Mutations in an antibody Fv modelled against a DUF2442 domain-containing protein

The site on this DUF2442 domain-containing protein posed a mixed chemical problem: exposed aliphatic side chains lay beside a loop and short helices carrying both acidic and basic groups. A binder had to cover the former without leaving the latter buried and unpaired. All structures were computed, so every binding effect below is a prediction, not a measurement.

Target: MDHAPILVHRIAPTGGRRVVIRIRGVDTVLGVAFSDQDLIEFLRRLDVPGPEDLVLGDSEVIAWQGGKPHVYEERDDV

Starting Fv: VH: EVQLEESGPELVKPGASVKISCKASGYDFDIRPMNWLRQKPGQGLEWIGWVLDDVNFANEKFKDKATLTADTSSSIVYMHLSSLTSDDNAVYFCTRGFREYGRDYWGEGTLLTVSS VL: DILMTQTPLSLPVSLGDQASISCRSSQSLEDRNGDSELEWYLQKPGQSPTLLIYKASKKFSGVPDRFSGSGSGTDFTLKISRVEAEDLGVYYCFQRVKVPLTFGAGTKLEVK

The two are predicted to dock like this:
Amino acid sequence: MDHAPILVHRIAPTGGRRVVIRIRGVDTVLGVAFSDQDLIEFLRRLDVPGPEDLVLGDSEVIAWQGGKPHVYEERDDV
Amino acid sequence: EVQLEESGPELVKPGASVKISCKASGYDFDIRPMNWLRQKPGQGLEWIGWVLDDVNFANEKFKDKATLTADTSSSIVYMHLSSLTSDDNAVYFCTRGFREYGRDYWGEGTLLTVSS
Amino acid sequence: DILMTQTPLSLPVSLGDQASISCRSSQSLEDRNGDSELEWYLQKPGQSPTLLIYKASKKFSGVPDRFSGSGSGTDFTLKISRVEAEDLGVYYCFQRVKVPLTFGAGTKLEVK
């Protein structure tokens, strides 16, 4: 199932990744994360229990779109 | 006012399955997880898991017992309990809240009785 | 799993007494912000639990001032400065820092 409610978009050209929650087809932007700590904080503000375990344990509730998990800046060496 | 309405008491035979529901009413949009707990007679509380839209996260202890789902169009969440035995006798609660905004919502509890 | 140990399990009081309930966790409940993710609930007979304290010491909306929470890390205390009849029931501590989320066994506050 690819319908994770927490979507971490591709790495933006300016760095960072937009984080969105999708519920019932309604998207709400949580912010732009520049680190795992930022993503954890977005989840904590939603009252999601155990947010550190979810982010650091690569939980299926989080979908990483267009980039590697836990990477928030592109490498310019390819 | 927001209310969580759970389905009524269940009396079932050993080996059966049951589906308990929790409907949220009041303000019609809430993006926070719904949690499920159980409380066996005369005992404390156990966390079963939470559900948010199509995704759930369950306590490993209950992975073969409980399946958590949601019907997002109707604002109802469900807990399916399978292969029931008397060890599953309990009151089952749904709960959702937002502590920083003064919100703490609980269902009334669903009493499950598995006949001997 | 984080084990939550409450003491005492039963606390008989006279109305108007001060009551003190301890909760100890097997691991730190401190999150990355330095907050202890410890909550206190009261469950009256035949009712659902209700939240009293969150983040160890923050009173939930509408909770009387006679309730206070303290502690950090692994040791926490709930105090009731003057017990009233409506305060009787079972008190649970609860951690929400690490999955699976876990409760203490409960402390029954009752009239002696």

Numbering is sequential along each chain. Binder residues are marked VH or VL, and unmarked residues are the target's. Each variant was built on the running best, which changed only where stated.

1. VH F57H and VL V99L altered a CDR-H2 ring that lay against L54 and a CDR-L3 valine whose backbone hydrogen-bonded to D53. The variant was predicted to bind better than the starting design and became the running best. VH H57 only grazed L54, but VL L99 kept the backbone bond and packed against G50, D53 and L54. Leucine's longer reach may have helped, although neither mutation was tested alone.

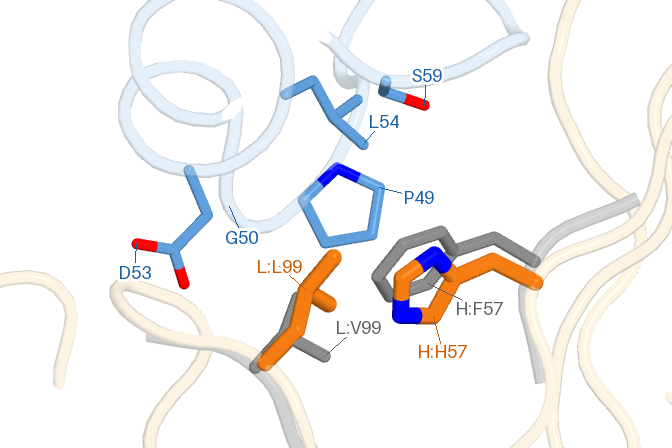
VL V99L and VH F57H near P49, G50, D53 and L54, with old side chains gray, new ones orange and target residues blue. In every panel, a dashed line is a polar contact in that particular model; only those that persist from model to model count as bonds in the text.

2. VL N33W/L99V replaced a CDR-L1 hydrogen bond donor to E41 and the leucine covering G50, D53 and L54. On this prediction, binding would be much weaker. VL W33 lay across Q37, I40, E41 and R44 without that bond, while VL V99 retained only its backbone bond. The added bulk apparently could not offset these losses.

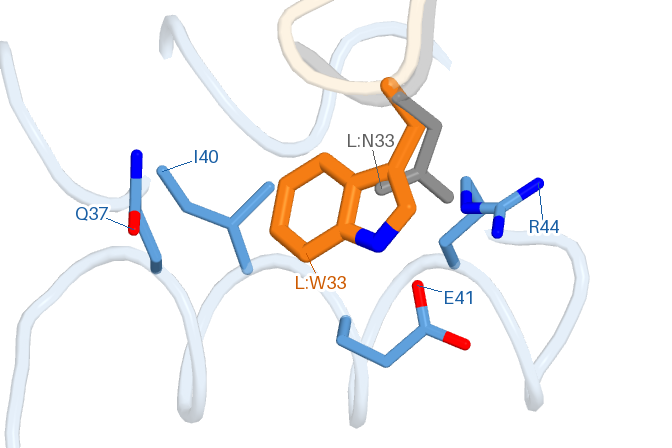
VL N33W beside Q37, I40, E41 and R44.

3. VH P33I/L52K and VL K98Q changed a CDR-H1 contact with V48, a CDR-H2 contact with P5 and I23, and a CDR-L3 salt bridge to D53. Modelled interaction with the target was strongly disfavoured. No reliable pose emerged, so the cause was uncertain, though lysine would seem ill suited to those nonpolar neighbours.

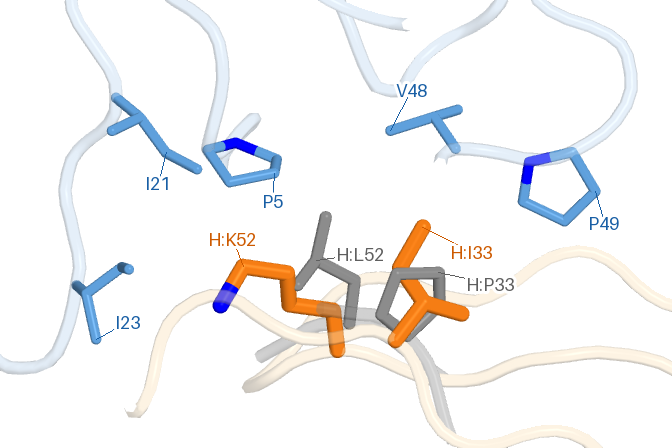
VH P33I/L52K near P5, I21, I23 and V48.

4. VH P33L/G97N and VL L99I affected the V48 contact, a CDR-H3 glycine at the edge of D47, and the leucine over G50, D53 and L54. Placed in the running best, they shifted predicted binding unfavourably. VH L33 reached V48 and P49, and VH N97 remained peripheral. VL I99 kept its backbone bond but packed only on L54, suggesting that β-branching covered this loop less well.

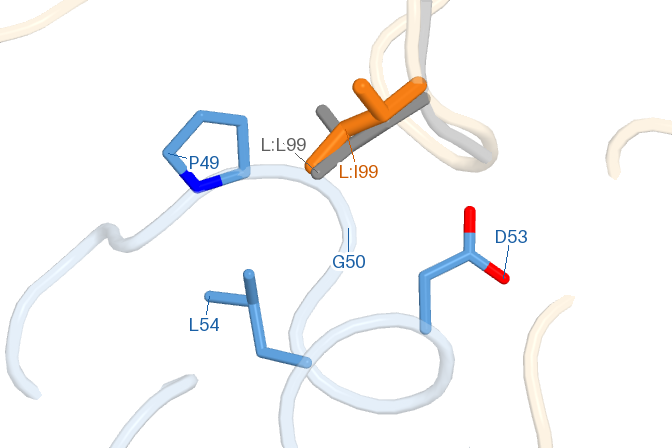
VL L99I beside P49, G50, D53 and L54.

5. VH I31P/L52Y replaced a CDR-H1 isoleucine resting on I21, I23 and L46 and the leucine touching P5 and I23. With these mutations, the modelled binder appeared to bind less tightly. VH P31 scarcely reached I23, and VH Y52 contacted P5 and V48. Uncovering the aliphatic patch was the likely cost.

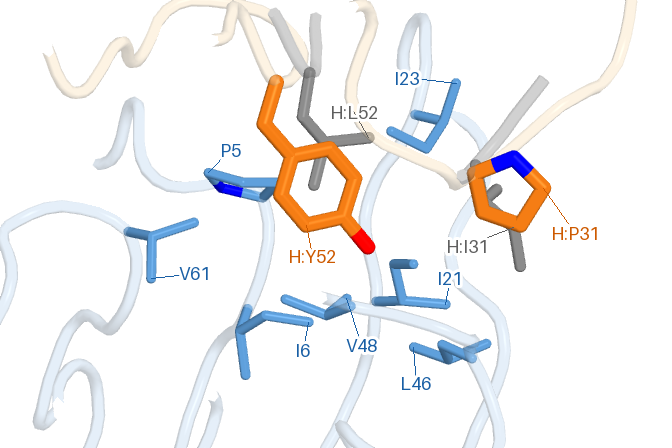
VH I31P/L52Y near P5, I21, I23, L46 and V48.

6. VH G97S and VL L99Y changed the glycine near D47 and the leucine against G50, D53 and L54. This variant was flagged as probably much tighter in the model and became the running best. VL Y99 kept the leucine's contacts, packed on P49 and hydrogen-bonded to its backbone, while VH W50 settled onto V48 and P49. VH S97 stayed marginal, so the tyrosine was the likelier contributor, though it was not isolated.

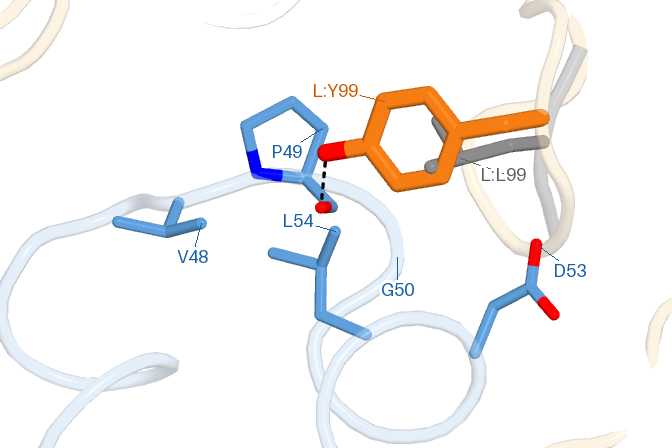
VL L99Y among V48, P49, G50, D53 and L54.

7. VL R32M/N33D altered a CDR-L1 arginine that packed on E52 and bonded to it through its backbone, and the asparagine then bonded to Q37 and E41. Predicted binding was on par with the running best. VL M32 preserved both E52 contacts, which evidently needed no positive charge. VL D33 paired with R44 but sat near E41, so attraction and repulsion may have cancelled.

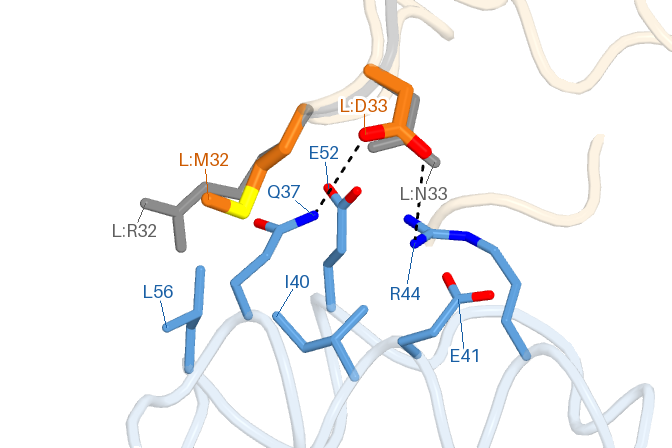
VL R32M/N33D near Q37, E41, R44 and E52.

8. VH R32H/P33V replaced CDR-H1 residues lying against L46 and against D47 and V48, respectively. On this prediction, binding would be little different. VH H32 bonded to the R45 backbone and touched L46 and D47, while VH V33 kept the proline's packing and added a backbone bond to L46. The new bonds may only have repaid the cost of displacing water.

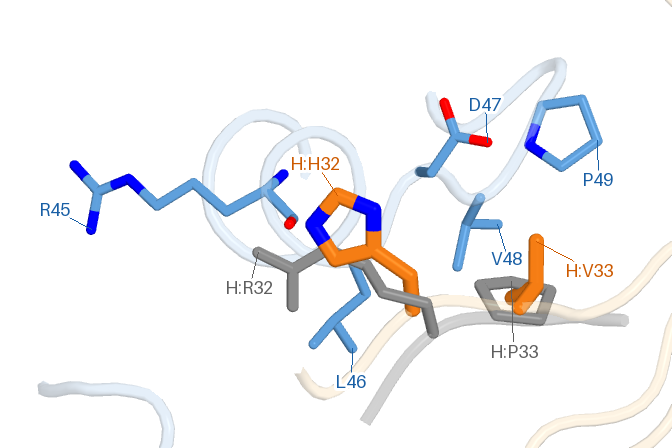
VH R32H/P33V along R45, L46, D47 and V48.

9. VH D30E/L52I/D54E changed a CDR-H1 aspartate with no stable contact, the leucine then on I21, and a CDR-H2 aspartate skimming D2, H3 and A4. Computed interaction was favoured, and the variant became the running best. VH E30 remained free and VH I52 kept I21. VH E54 formed a backbone-to-backbone bond with A4, possibly securing the target's N-terminal segment, but the mutations were not separated.

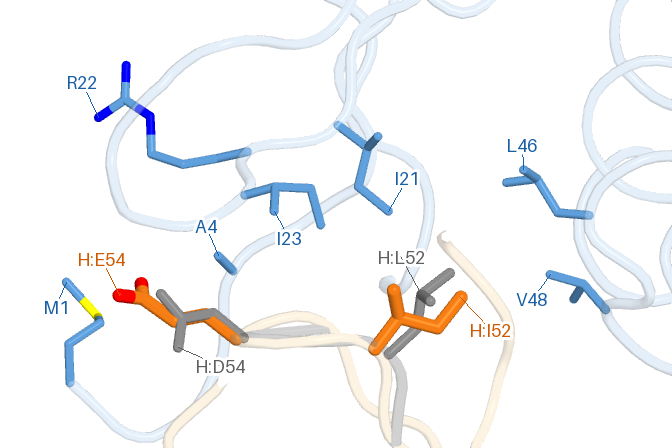
VH L52I/D54E near A4, I21 and I23.

10. VH P33K and VL R32Y/Y99N replaced the proline on D47 and V48, the arginine on E52 and L56, and the tyrosine spanning P49, G50, D53 and L54. Together they shifted predicted binding sharply for the worse. VH K33 paired with D47, VL Y32 touched I40 and E52, and VL N99 bonded to the P49 backbone and D53. Polar bonds apparently could not replace the packing lost at VH 33 and VL 99.

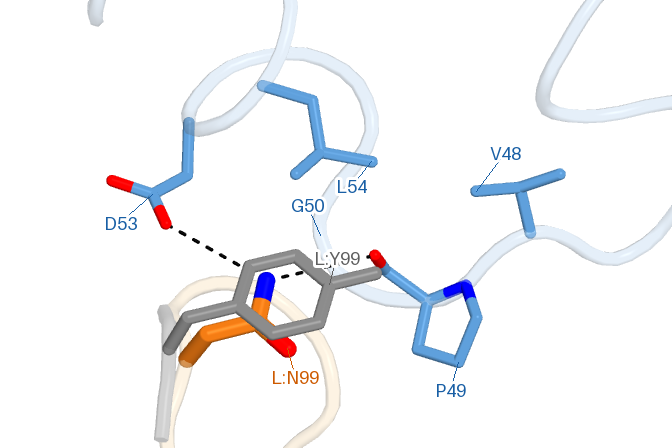
VL Y99N beside P49, G50, D53 and L54.

11. VL D31R/R96H removed a CDR-L1 salt bridge to R44 and a CDR-L3 arginine that paired with D47, packed on P49 and shared a backbone bond with G50. The modelled binder appeared to bind about as tightly. VL R31 made only glancing contacts, and VL H96 kept just the G50 bond. VH R32 now paired with D47, perhaps compensating, as may the loss of repulsion between VL D31 and E52.

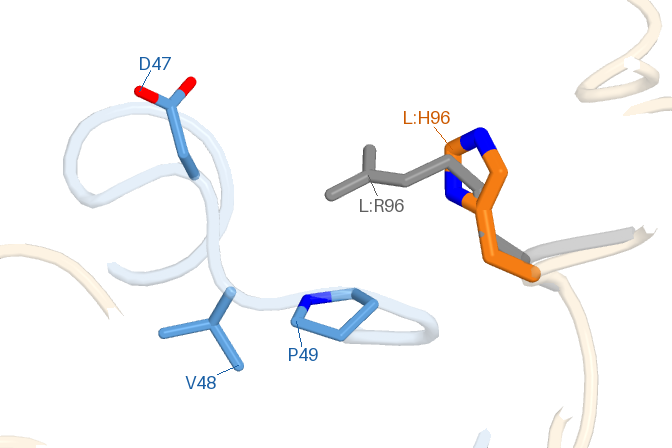
VL R96H near D47, V48 and P49.

12. VL N33R/R96L replaced the asparagine bonded to E41 and the arginine engaging D47, P49 and G50. The prediction was essentially indistinguishable from the running best. VL R33 lay against the like-charged R44, and VL L96 retained P49 and G50. VH R99 lost its D47 salt bridge, but VH R32 again supplied one, suggesting that D47 could change partners.

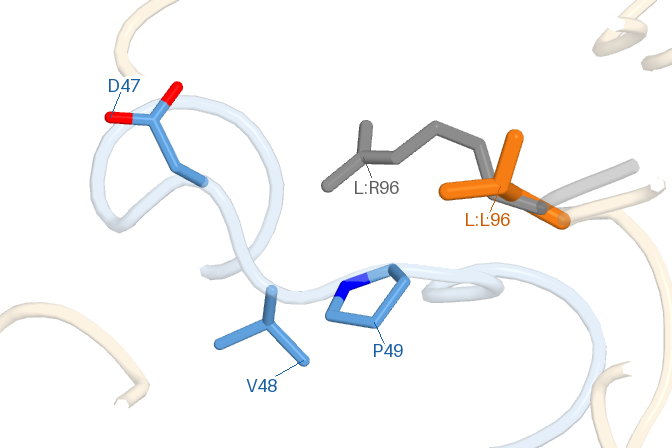
VL R96L near D47, V48 and P49.

13. VH D53E and VL Y99W enlarged a CDR-H2 aspartate that touched I23 and bonded to the R24 backbone, and the tyrosine lying along P49 to L54. Predicted binding was far inferior to the running best. VH E53 lost the R24 bond. VL W99 still bonded to P49 and D53 but no longer packed on P49 or G50, so the larger ring may have fitted poorly.

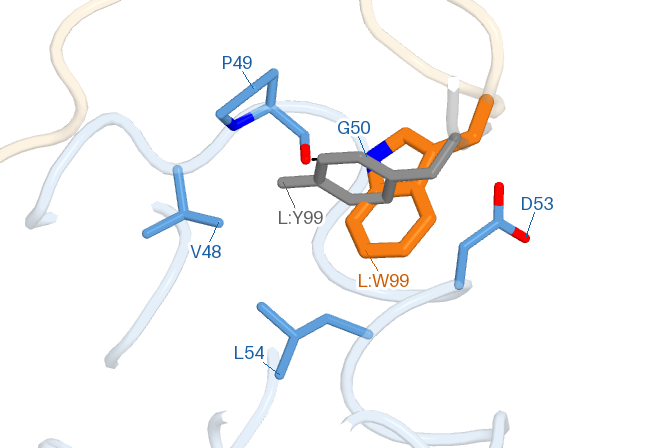
VL Y99W beside P49, G50, D53 and L54.

14. VH E54R/S97A/R99P changed the glutamate bonded to A4, the serine near D47 and a CDR-H3 arginine paired with D47. On this prediction, binding would hardly change. VH R54 kept the A4 bond and reached M1 and D2, while VH A97 and VH P99 only brushed D47. The backbone bond survived charge reversal, and the lost salt bridge was presumably redundant or offset.

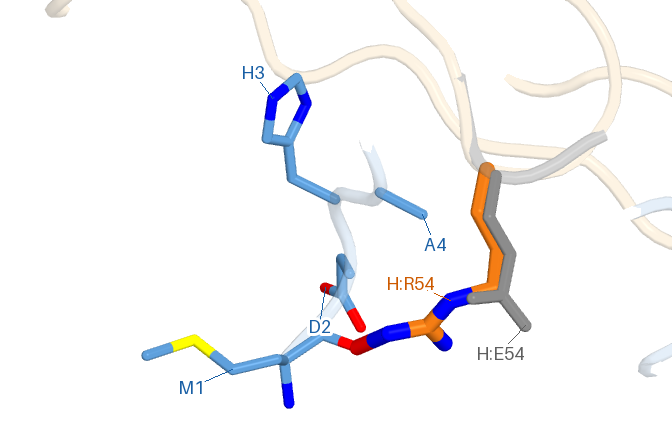
VH E54R beside M1, D2, H3 and A4.

15. VH P33R/W50L and VL V97R replaced the proline on D47 and V48, the CDR-H2 tryptophan on V48 and P49, and a CDR-L3 valine bordering G50 and D53. Modelled interaction was heavily disfavoured. VH R33 bonded to the L46 backbone and touched D47, VH L50 kept only P49, and VL R97 paired with E52. Lost cover of V48, together with the retreat of VH I31 from I23 and L46, probably outweighed these polar gains.

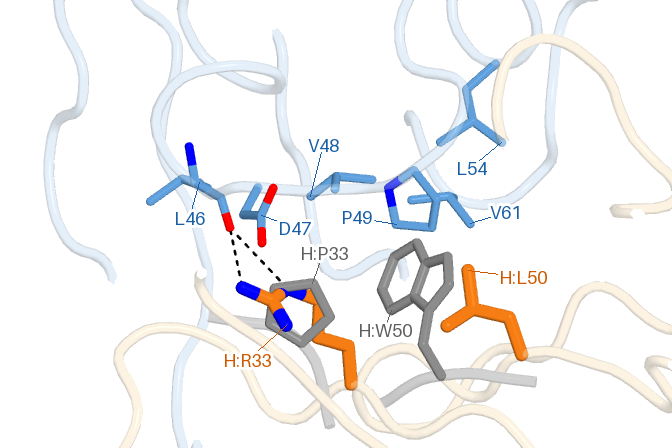
VH P33R/W50L near L46, D47, V48 and P49.

16. VL R96N/Y99F altered the arginine paired with D47 and the tyrosine bonded to the P49 backbone. In the running best, they greatly weakened predicted binding. VL N96 bonded to R44 and G50 instead of D47. VL F99 kept the tyrosine's packing but lost the P49 bond. Because other VL 96 replacements had been tolerated, the missing hydroxyl was the stronger suspect.

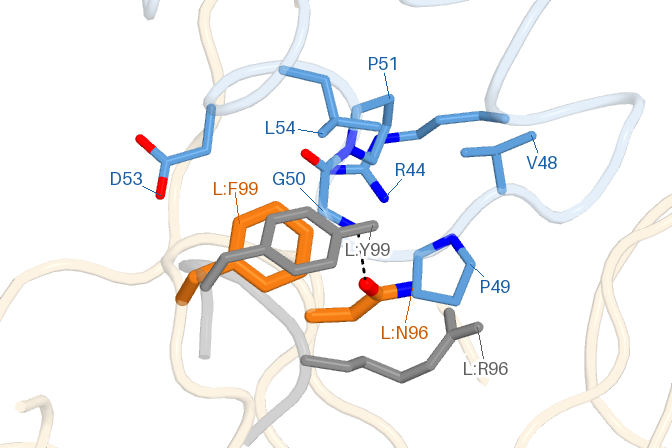
VL R96N/Y99F near R44, P49, G50, D53 and L54.

17. VL R32K/N33L/Y99F changed the arginine on E52 and L56, the asparagine bonded to E41, and the same tyrosine. The modelled binder appeared to bind much less tightly. VL K32 retained E52, VL L33 touched R44, and VH W50 slid off V48 and P49. VL F99 again packed without the P49 bond, further implicating the hydroxyl, though not in isolation.

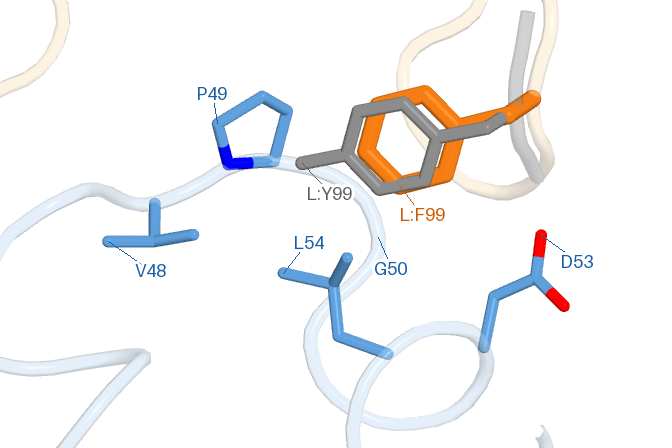
VL Y99F beside P49, G50, D53 and L54.

18. VH S97A and VL R32H/Y99E replaced the serine near D47, the arginine on E52 and L56, and the tyrosine along P49 to L54. This variant was flagged as probably far looser in the model. VH A97 stayed marginal, and VL H32 gained hydrogen bonds to E41 and R44. VL E99 hardly met P49 or D53, as might be expected of a carboxylate facing an aspartate and backbone carbonyls.

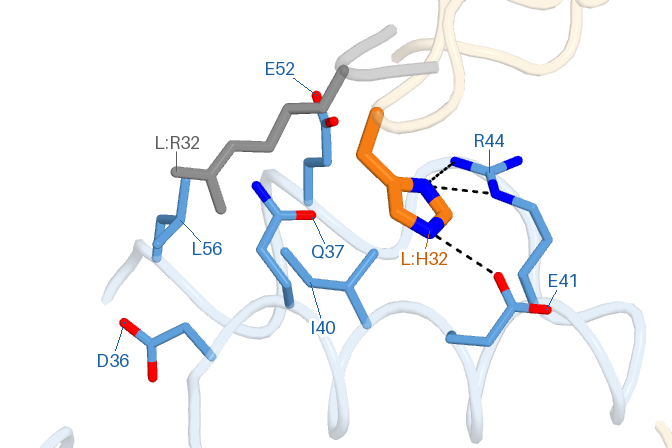
VL R32H among Q37, I40, E41, R44 and E52.

The best design overall was variant 9, carrying VH D30E/L52I/D54E/F57H/G97S and VL V99Y. Its interface was modelled with confidence, and its predicted binding far exceeded that of the starting design.

Final Fv: VH: EVQLEESGPELVKPGASVKISCKASGYDFEIRPMNWLRQKPGQGLEWIGWVIDEVNHANEKFKDKATLTADTSSSIVYMHLSSLTSDDNAVYFCTRSFREYGRDYWGEGTLLTVSS VL: DILMTQTPLSLPVSLGDQASISCRSSQSLEDRNGDSELEWYLQKPGQSPTLLIYKASKKFSGVPDRFSGSGSGTDFTLKISRVEAEDLGVYYCFQRVKYPLTFGAGTKLEVK

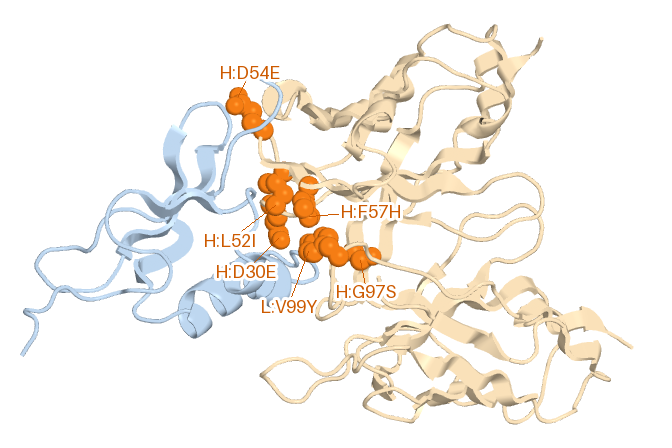
The final complex, with the target pale blue, the binder pale orange and side chains that differ from the start as orange spheres.

The predictions favoured tyrosine at VL 99, where the ring covered P49, G50, D53 and L54 and the hydroxyl reached the P49 backbone. Every variant replacing it fared far worse, though always alongside other mutations. They also favoured nonpolar cover of I21, I23, L46 and V48, supplied by isoleucines at VH 31 and VH 52, tryptophan at VH 50, and a compact proline or valine at VH 33. Backbone bonds involving A4, R24 and G50 supported this core. D47 appeared to accept an arginine from several positions, and the charged rim around E41, R44 and E52 tolerated varied side chains without a net gain. The predictions argued against long basic residues at VH 33, proline at VH 31, and any trade of close packing for extra salt bridges.